A tryptophan on a helix is the most distinctive residue of this site on a branched chain amino acid aminotransferase from unclassified Candidatus Bathyarchaeota. A 63-residue minibinder meets the site mainly with side chains from its β-strands. All structures and effects described here are predictions from a model, and none has been checked by experiment.

Target sequence: MVVPVWPFDTLLGKNNPSFRNERRFMVSSWRRVSSDALPPQAKSWANYANSQLAIREAKRCGYDNAVFLDSRGFVSEGTLACLMMVREGKVITPPVSASILESVTRGAFIEFIPDLGYPVEVRDVTRVELYASDEAFLCGTGGECTPITSVDDIKLGKEYPGPITKEIAAYYSDIVAGNVQKYKHWLTPV

Starting binder: GYVLVQSRNSVRVEEMDDESIEAELEDFKRNFRFLDVEKYDRFEMYFFEDPDGNDWVMMIIKQ

At the outset, binder residues Y2, L4, V13, M59 and I61 gather around the tryptophan, target W45, while binder D36 and D55 form salt bridges with target R56 and R60, respectively. Each round mutates the incumbent, the best design so far, and is judged against it.

## Round 1: Y2L+I61L

Binder Y2 and I61, both resting against target W45, become leucines. Predicted affinity is essentially unchanged, and the starting design remains the incumbent. L61 still meets W45, whereas L2 has no stable partner. Binder F43 now reaches W45 and binder M59 reaches target Y48, which may offset the missing tyrosine contact.

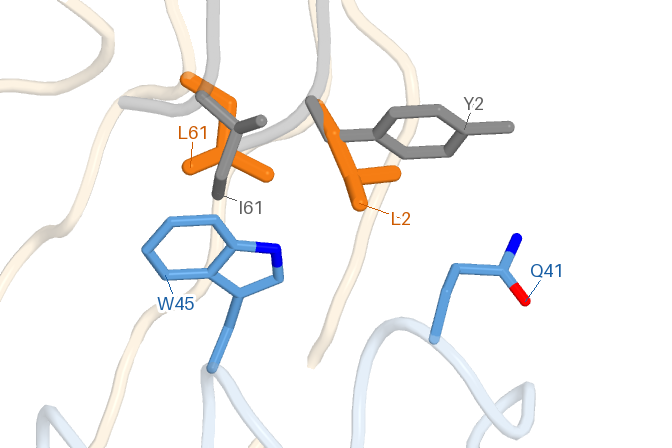
Y2L+I61L is shown near target Q41 and W45, with old side chains in gray, new ones in orange and target residues in blue. Dashes in these pictures mark polar contacts in a single prediction; the text follows the consensus of the predictions, so the two can differ.

## Round 2: E15P

Proline replaces binder E15, a second-strand residue with no lasting target contact. The outcome is neutral, and the mutation is not kept. P15 also stays clear of the target. Proline often disturbs strands, but this position appears to accommodate it.

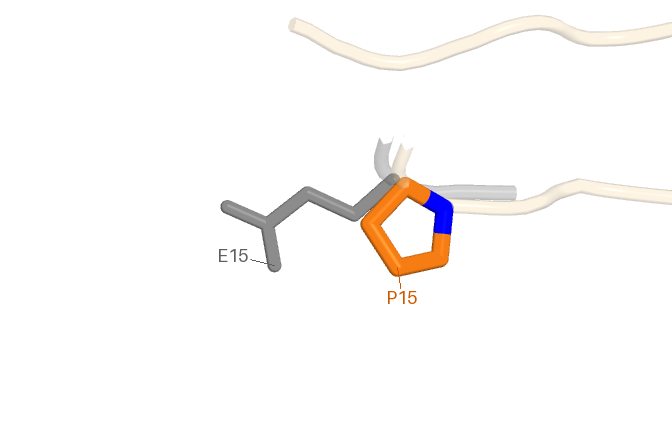
E15P is shown, with no target residue near enough to draw.

## Round 3: V13Y

V13Y places a larger, aromatic side chain on the second strand, where the binder's valine touches target A42 and W45. Predicted affinity holds level, so the incumbent stays. Y13 lies against target P39 and A42, and neither it nor binder Y2 retains W45. Binder F43 picks up W45 and binder M59 picks up target A49, suggesting a roughly even exchange.

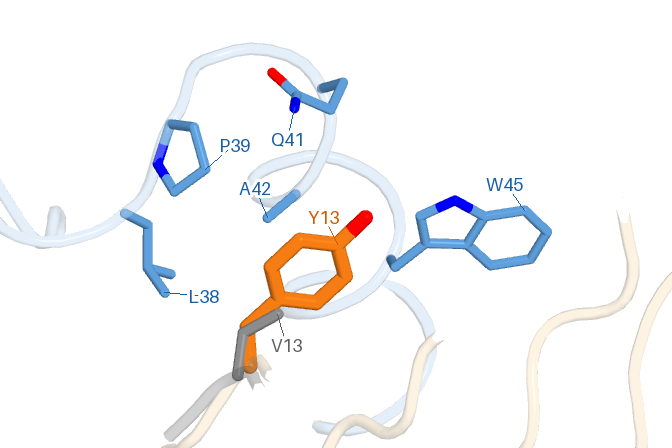
V13Y is shown with target L38, P39, Q41, A42 and W45.

## Round 4: D36E

Binder D36, on the third strand, leans on target R56 and forms a salt bridge with it; D36E lengthens the side chain by one methylene. No appreciable change is predicted, and aspartate is retained. E36 keeps the salt bridge without the packing, so charge may matter more here than exact length.

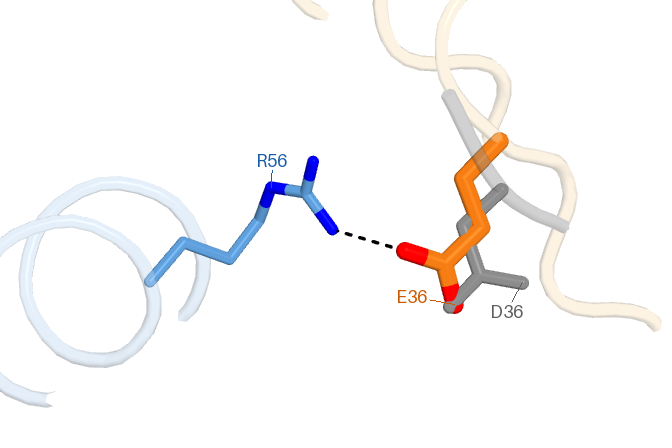
D36E is shown beside target R56.

## Round 5: D36Q+V57W

D36Q neutralizes the binder's partner for target R56, and V57W enlarges a fifth-strand valine that touches target L53. The pair brings a large predicted loss and is discarded. The variant cannot be placed reliably on the target, leaving its contacts unknown. Removal of the salt bridge, crowding by the indole ring, or both could be responsible.

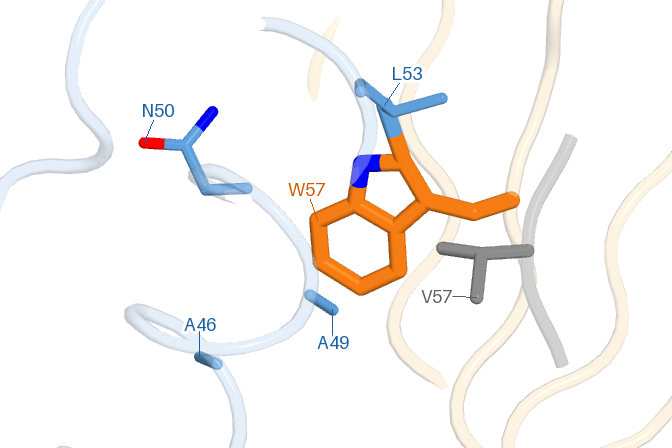
V57W is shown with target A46, A49, N50 and L53.

## Round 6: Q6L+W56R

Binder Q6, on the first strand, hydrogen-bonds to target N50 and the backbone of A46 while touching N50 and L53. It becomes leucine, and binder W56, which only grazes L53, becomes arginine. Predicted affinity increases, and both mutations enter the incumbent.

L6 gives up the hydrogen bonds and nestles among target W30, V33, N50 and L53, while the new arginine remains peripheral. A nonpolar side chain plausibly suits this largely hydrophobic patch, since burying an amide carries a desolvation cost that hydrogen bonds may not repay. Neither mutation is tested alone, however, so the credit cannot be assigned.

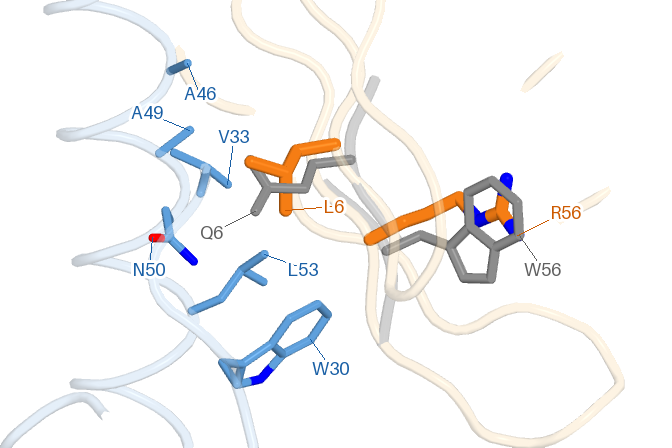
Q6L+W56R is shown with target W30, V33, A46, A49, N50 and L53.

## Round 7: V13Y

V13Y is now made in the design carrying Q6L+W56R, where binder V13 touches target P39, A42 and W45. The result is a predicted gain, and tyrosine is carried forward.

Y13 again covers P39 and A42. Binder V11, F43 and M59 gain contacts with target V33, W45 and A49, respectively, while binder Y2 leaves W45 and binder L6 leaves target W30. Aromatic rings often stack well on proline, but that contact also forms in the neutral round 3. The benefit therefore seems to depend on the surrounding sequence, perhaps through a subtly different seating of the sheet.

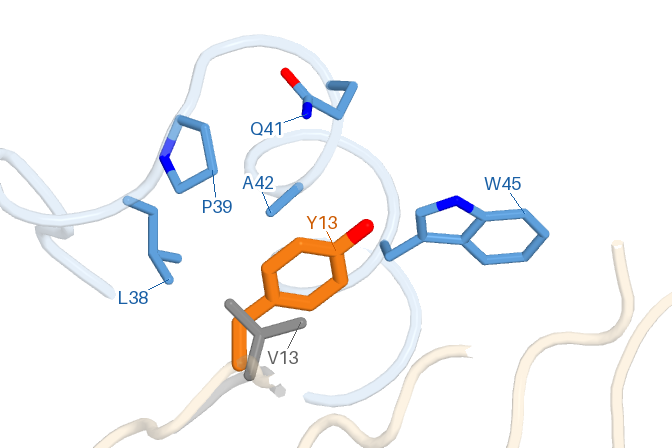
V13Y is shown near target L38, P39, Q41, A42 and W45.

## Round 8: D55E

Binder D55, on the fifth strand, pairs with target R60 and is extended to glutamate. Predicted affinity increases, making this variant the incumbent. E55 forms salt bridges with target R56 and R60 and lies along L53 and R56. The extra reach probably outweighs what is given up: binder E38's salt bridge to R56, binder D36's packing against it, and binder V11's contact with target V33.

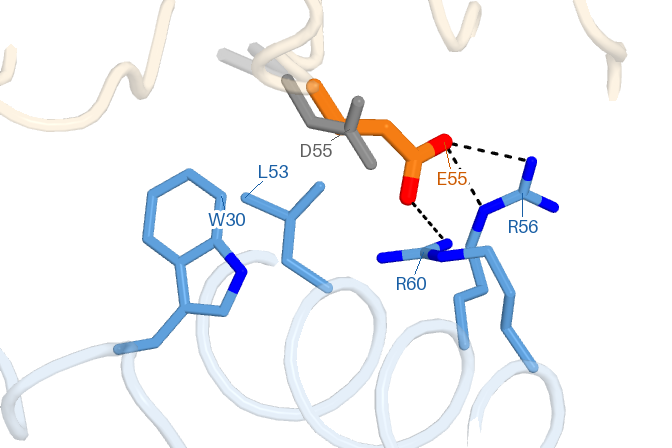
D55E is shown with target W30, L53, R56 and R60.

## Round 9: E55N

A shorter, neutral asparagine replaces binder E55, which spans target L53, R56 and R60. Predicted affinity decreases sharply, and glutamate stays. N55 only brushes target W30, L53 and R60. Binder D36 and E38 recover their earlier contacts with R56, but these apparently cannot make up for the charge and reach lost at position 55.

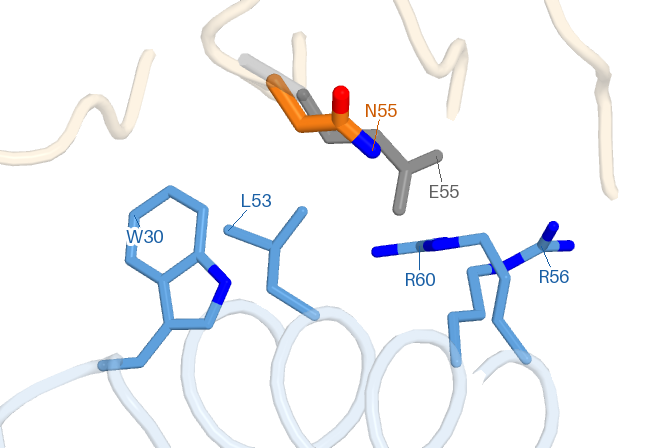
E55N is shown with target W30, L53, R56 and R60.

## Round 10: Y13Q+D36N

Amides replace binder Y13, which covers target P39 and A42, and binder D36, which pairs with target R56. A large predicted loss follows, leaving the incumbent in place. No trustworthy binding geometry emerges. As in round 5, the charge at position 36 is removed, but the missing aromatic ring could also account for the result.

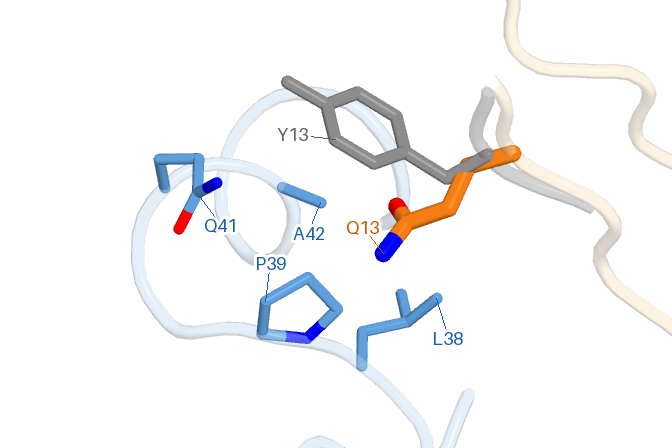
Y13Q is shown near target L38, P39, Q41 and A42, with the variant laid onto the earlier design's pose.

## Round 11: R8F+F47I

Binder R8, in a loop, hydrogen-bonds to the side chain and backbone of target S29 and rests on W30. Binder F47, on the fourth strand, contacts target Q52, L53 and R56. With R8F+F47I, predicted affinity decreases greatly, and the pair is dropped.

F8 keeps W30, but its ring cannot supply the hydrogen bonds, and I47 reaches only R56. Binder D36 also loses its salt bridge, while binder L6 and E55 part from target V33 and L53, respectively. Either mutation could drive this widespread loosening.

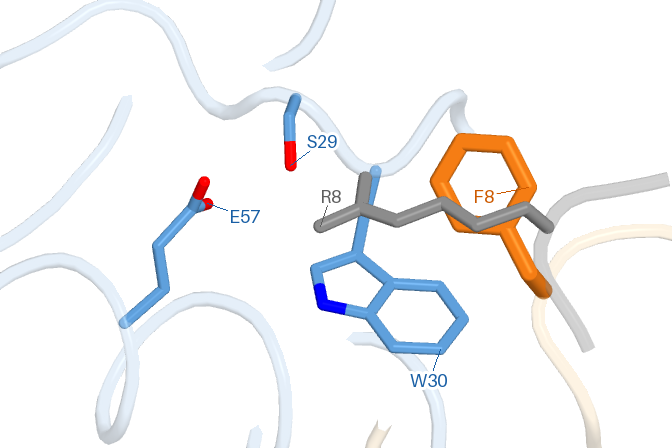
R8F is shown with target S29, W30 and E57.

## Round 12: Y40W

Tryptophan replaces binder Y40, a third-strand residue that just skims target Y48. Neither gain nor loss is predicted, and the incumbent stands. W40 finds no persistent partner, so its larger ring seems to go unused. Binder M59 loses target A49 at no evident cost.

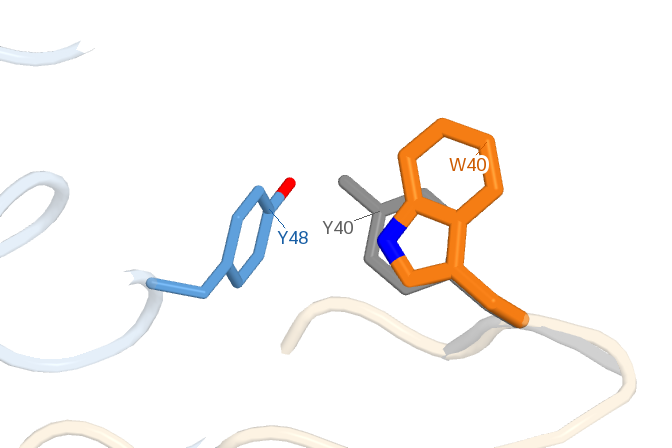
Y40W is shown beside target Y48.

## Round 13: L4M

Binder L4, on the first strand, sits against target W45 and A46. Changing it to methionine gives a predicted loss, so leucine is kept. M4 retains those neighbors and adds target A42, but binder L6 loses target V33. The longer, more flexible chain may cost more to immobilize or may unsettle nearby packing; an added contact need not mean a better fit.

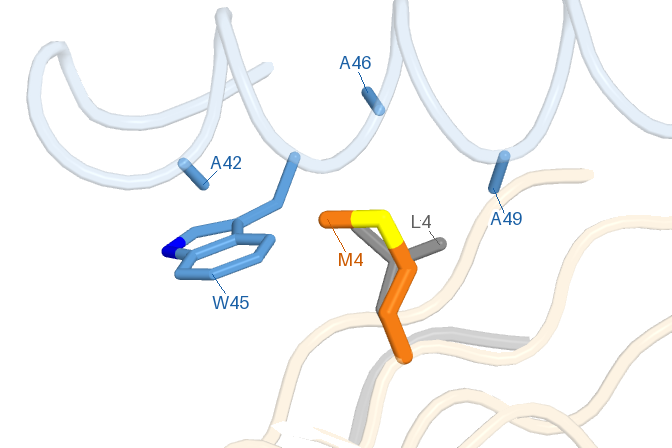
L4M is shown with target A42, W45, A46 and A49.

## Round 14: Y13V+I61P

Binder Y13, over target P39 and A42, reverts to valine, and binder I61, against target W45, becomes proline. The predicted loss is large, and neither mutation is adopted.

V13 touches P39 and P61 still meets W45, but the binder shifts. Its R8 loses the hydrogen bond to the target S29 backbone and engages target R31 and E57, while its L6 and V11 lose target V33 and L38, respectively. Proline lacks a backbone NH and may distort the fifth strand, although undoing the mutation from round 7 could contribute too.

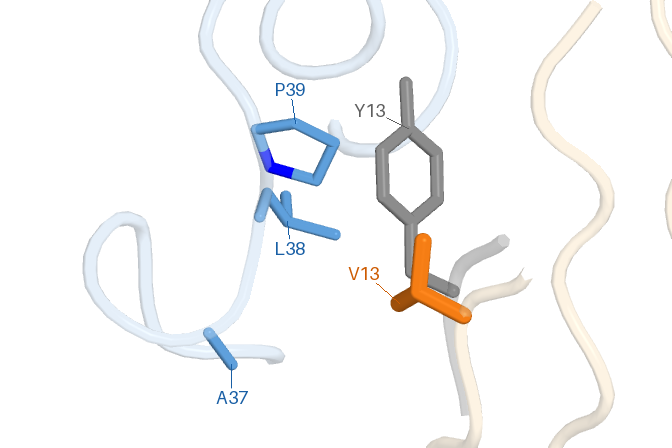
Y13V is shown near target A37, L38 and P39, with the old binder laid onto the new pose.

## Round 15: Y40H

Binder Y40, in marginal contact with target Y48, becomes histidine. Predicted affinity is about the same, and tyrosine remains. H40 touches Y48 just as lightly, and binder M59 again loses target A49. Together with round 12, this suggests a peripheral position that accepts different rings.

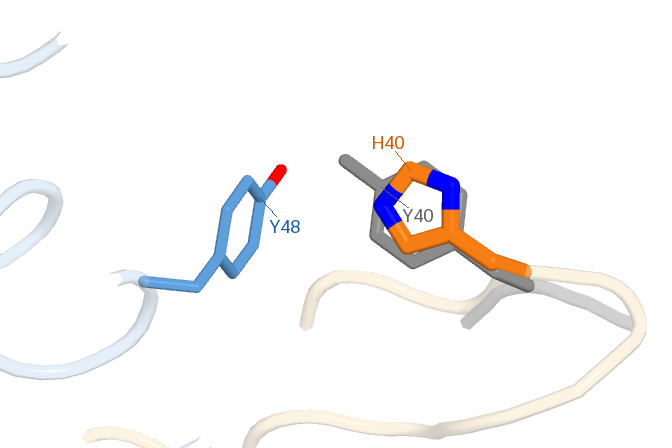
Y40H is shown beside target Y48.

## Round 16: L35M+E55D

Binder L35, which scarcely reaches target R56, becomes methionine, while binder E55, engaged with target L53, R56 and R60, returns to aspartate. Predicted affinity decreases, and the incumbent is unchanged. M35 makes no stable contact, and D55 keeps only its salt bridge to R60, with binder E38 again pairing with R56. This mirrors round 8 and points to the shorter acid, though an effect of L35M is not excluded.

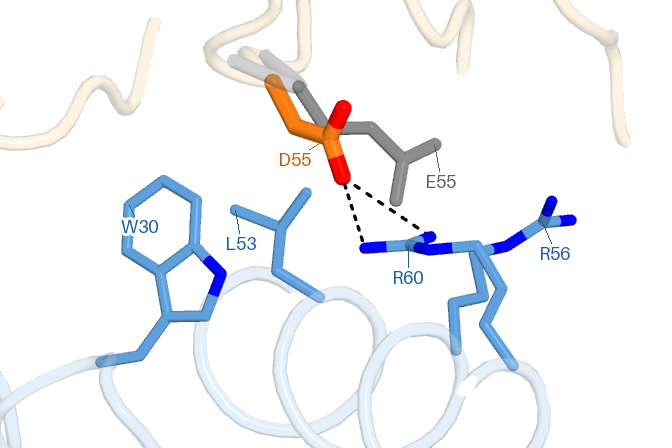
E55D is shown with target W30, L53, R56 and R60.

## The resulting design

The best design is the incumbent from round 8, carrying Q6L+V13Y+D55E+W56R. It shows a large predicted gain over the start, and its interface is modelled with confidence.

Final binder: GYVLVLSRNSVRYEEMDDESIEAELEDFKRNFRFLDVEKYDRFEMYFFEDPDGNERVMMIIKQ

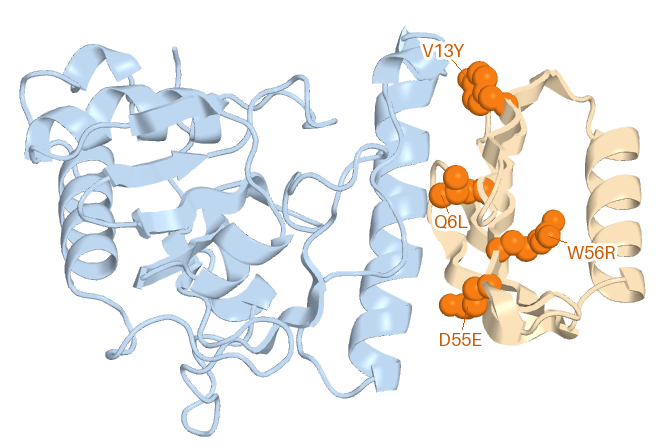
The whole final complex is shown with the target in pale blue, the binder in pale orange and side chains that differ from the start as orange spheres.

## What this target wants from a binder

The predictions favor a hydrophobic sheet face against the target's helical surface. Binder L4, F43, M59 and I61 surround target W45, and binder M45, F47 and V57 extend the cover across target Y48, A49, Q52 and L53, though several of these positions are never varied. Leucine is preferred to methionine at position 4. Leucine at 6, introduced together with W56R, fits near target V33 and L53, and in that background tyrosine at 13 is favored over target P39 and A42.

Around this core, the predictions favor polar anchors. The clearest is glutamate at binder position 55, long enough to engage target R56 and R60. Either acid serves at position 36, and arginine at 8 supplies hydrogen bonds to target S29. Binder positions 2, 15 and 40 tolerate the substitutions tried.

The predictions argue against shortening binder E55, especially when its charge is also removed. Neutral amides at 36, tryptophan at 57, proline at 61, and loss of R8, Y13 or F47 are also best avoided, with the caution that each of those large predicted losses comes from a pair of mutations.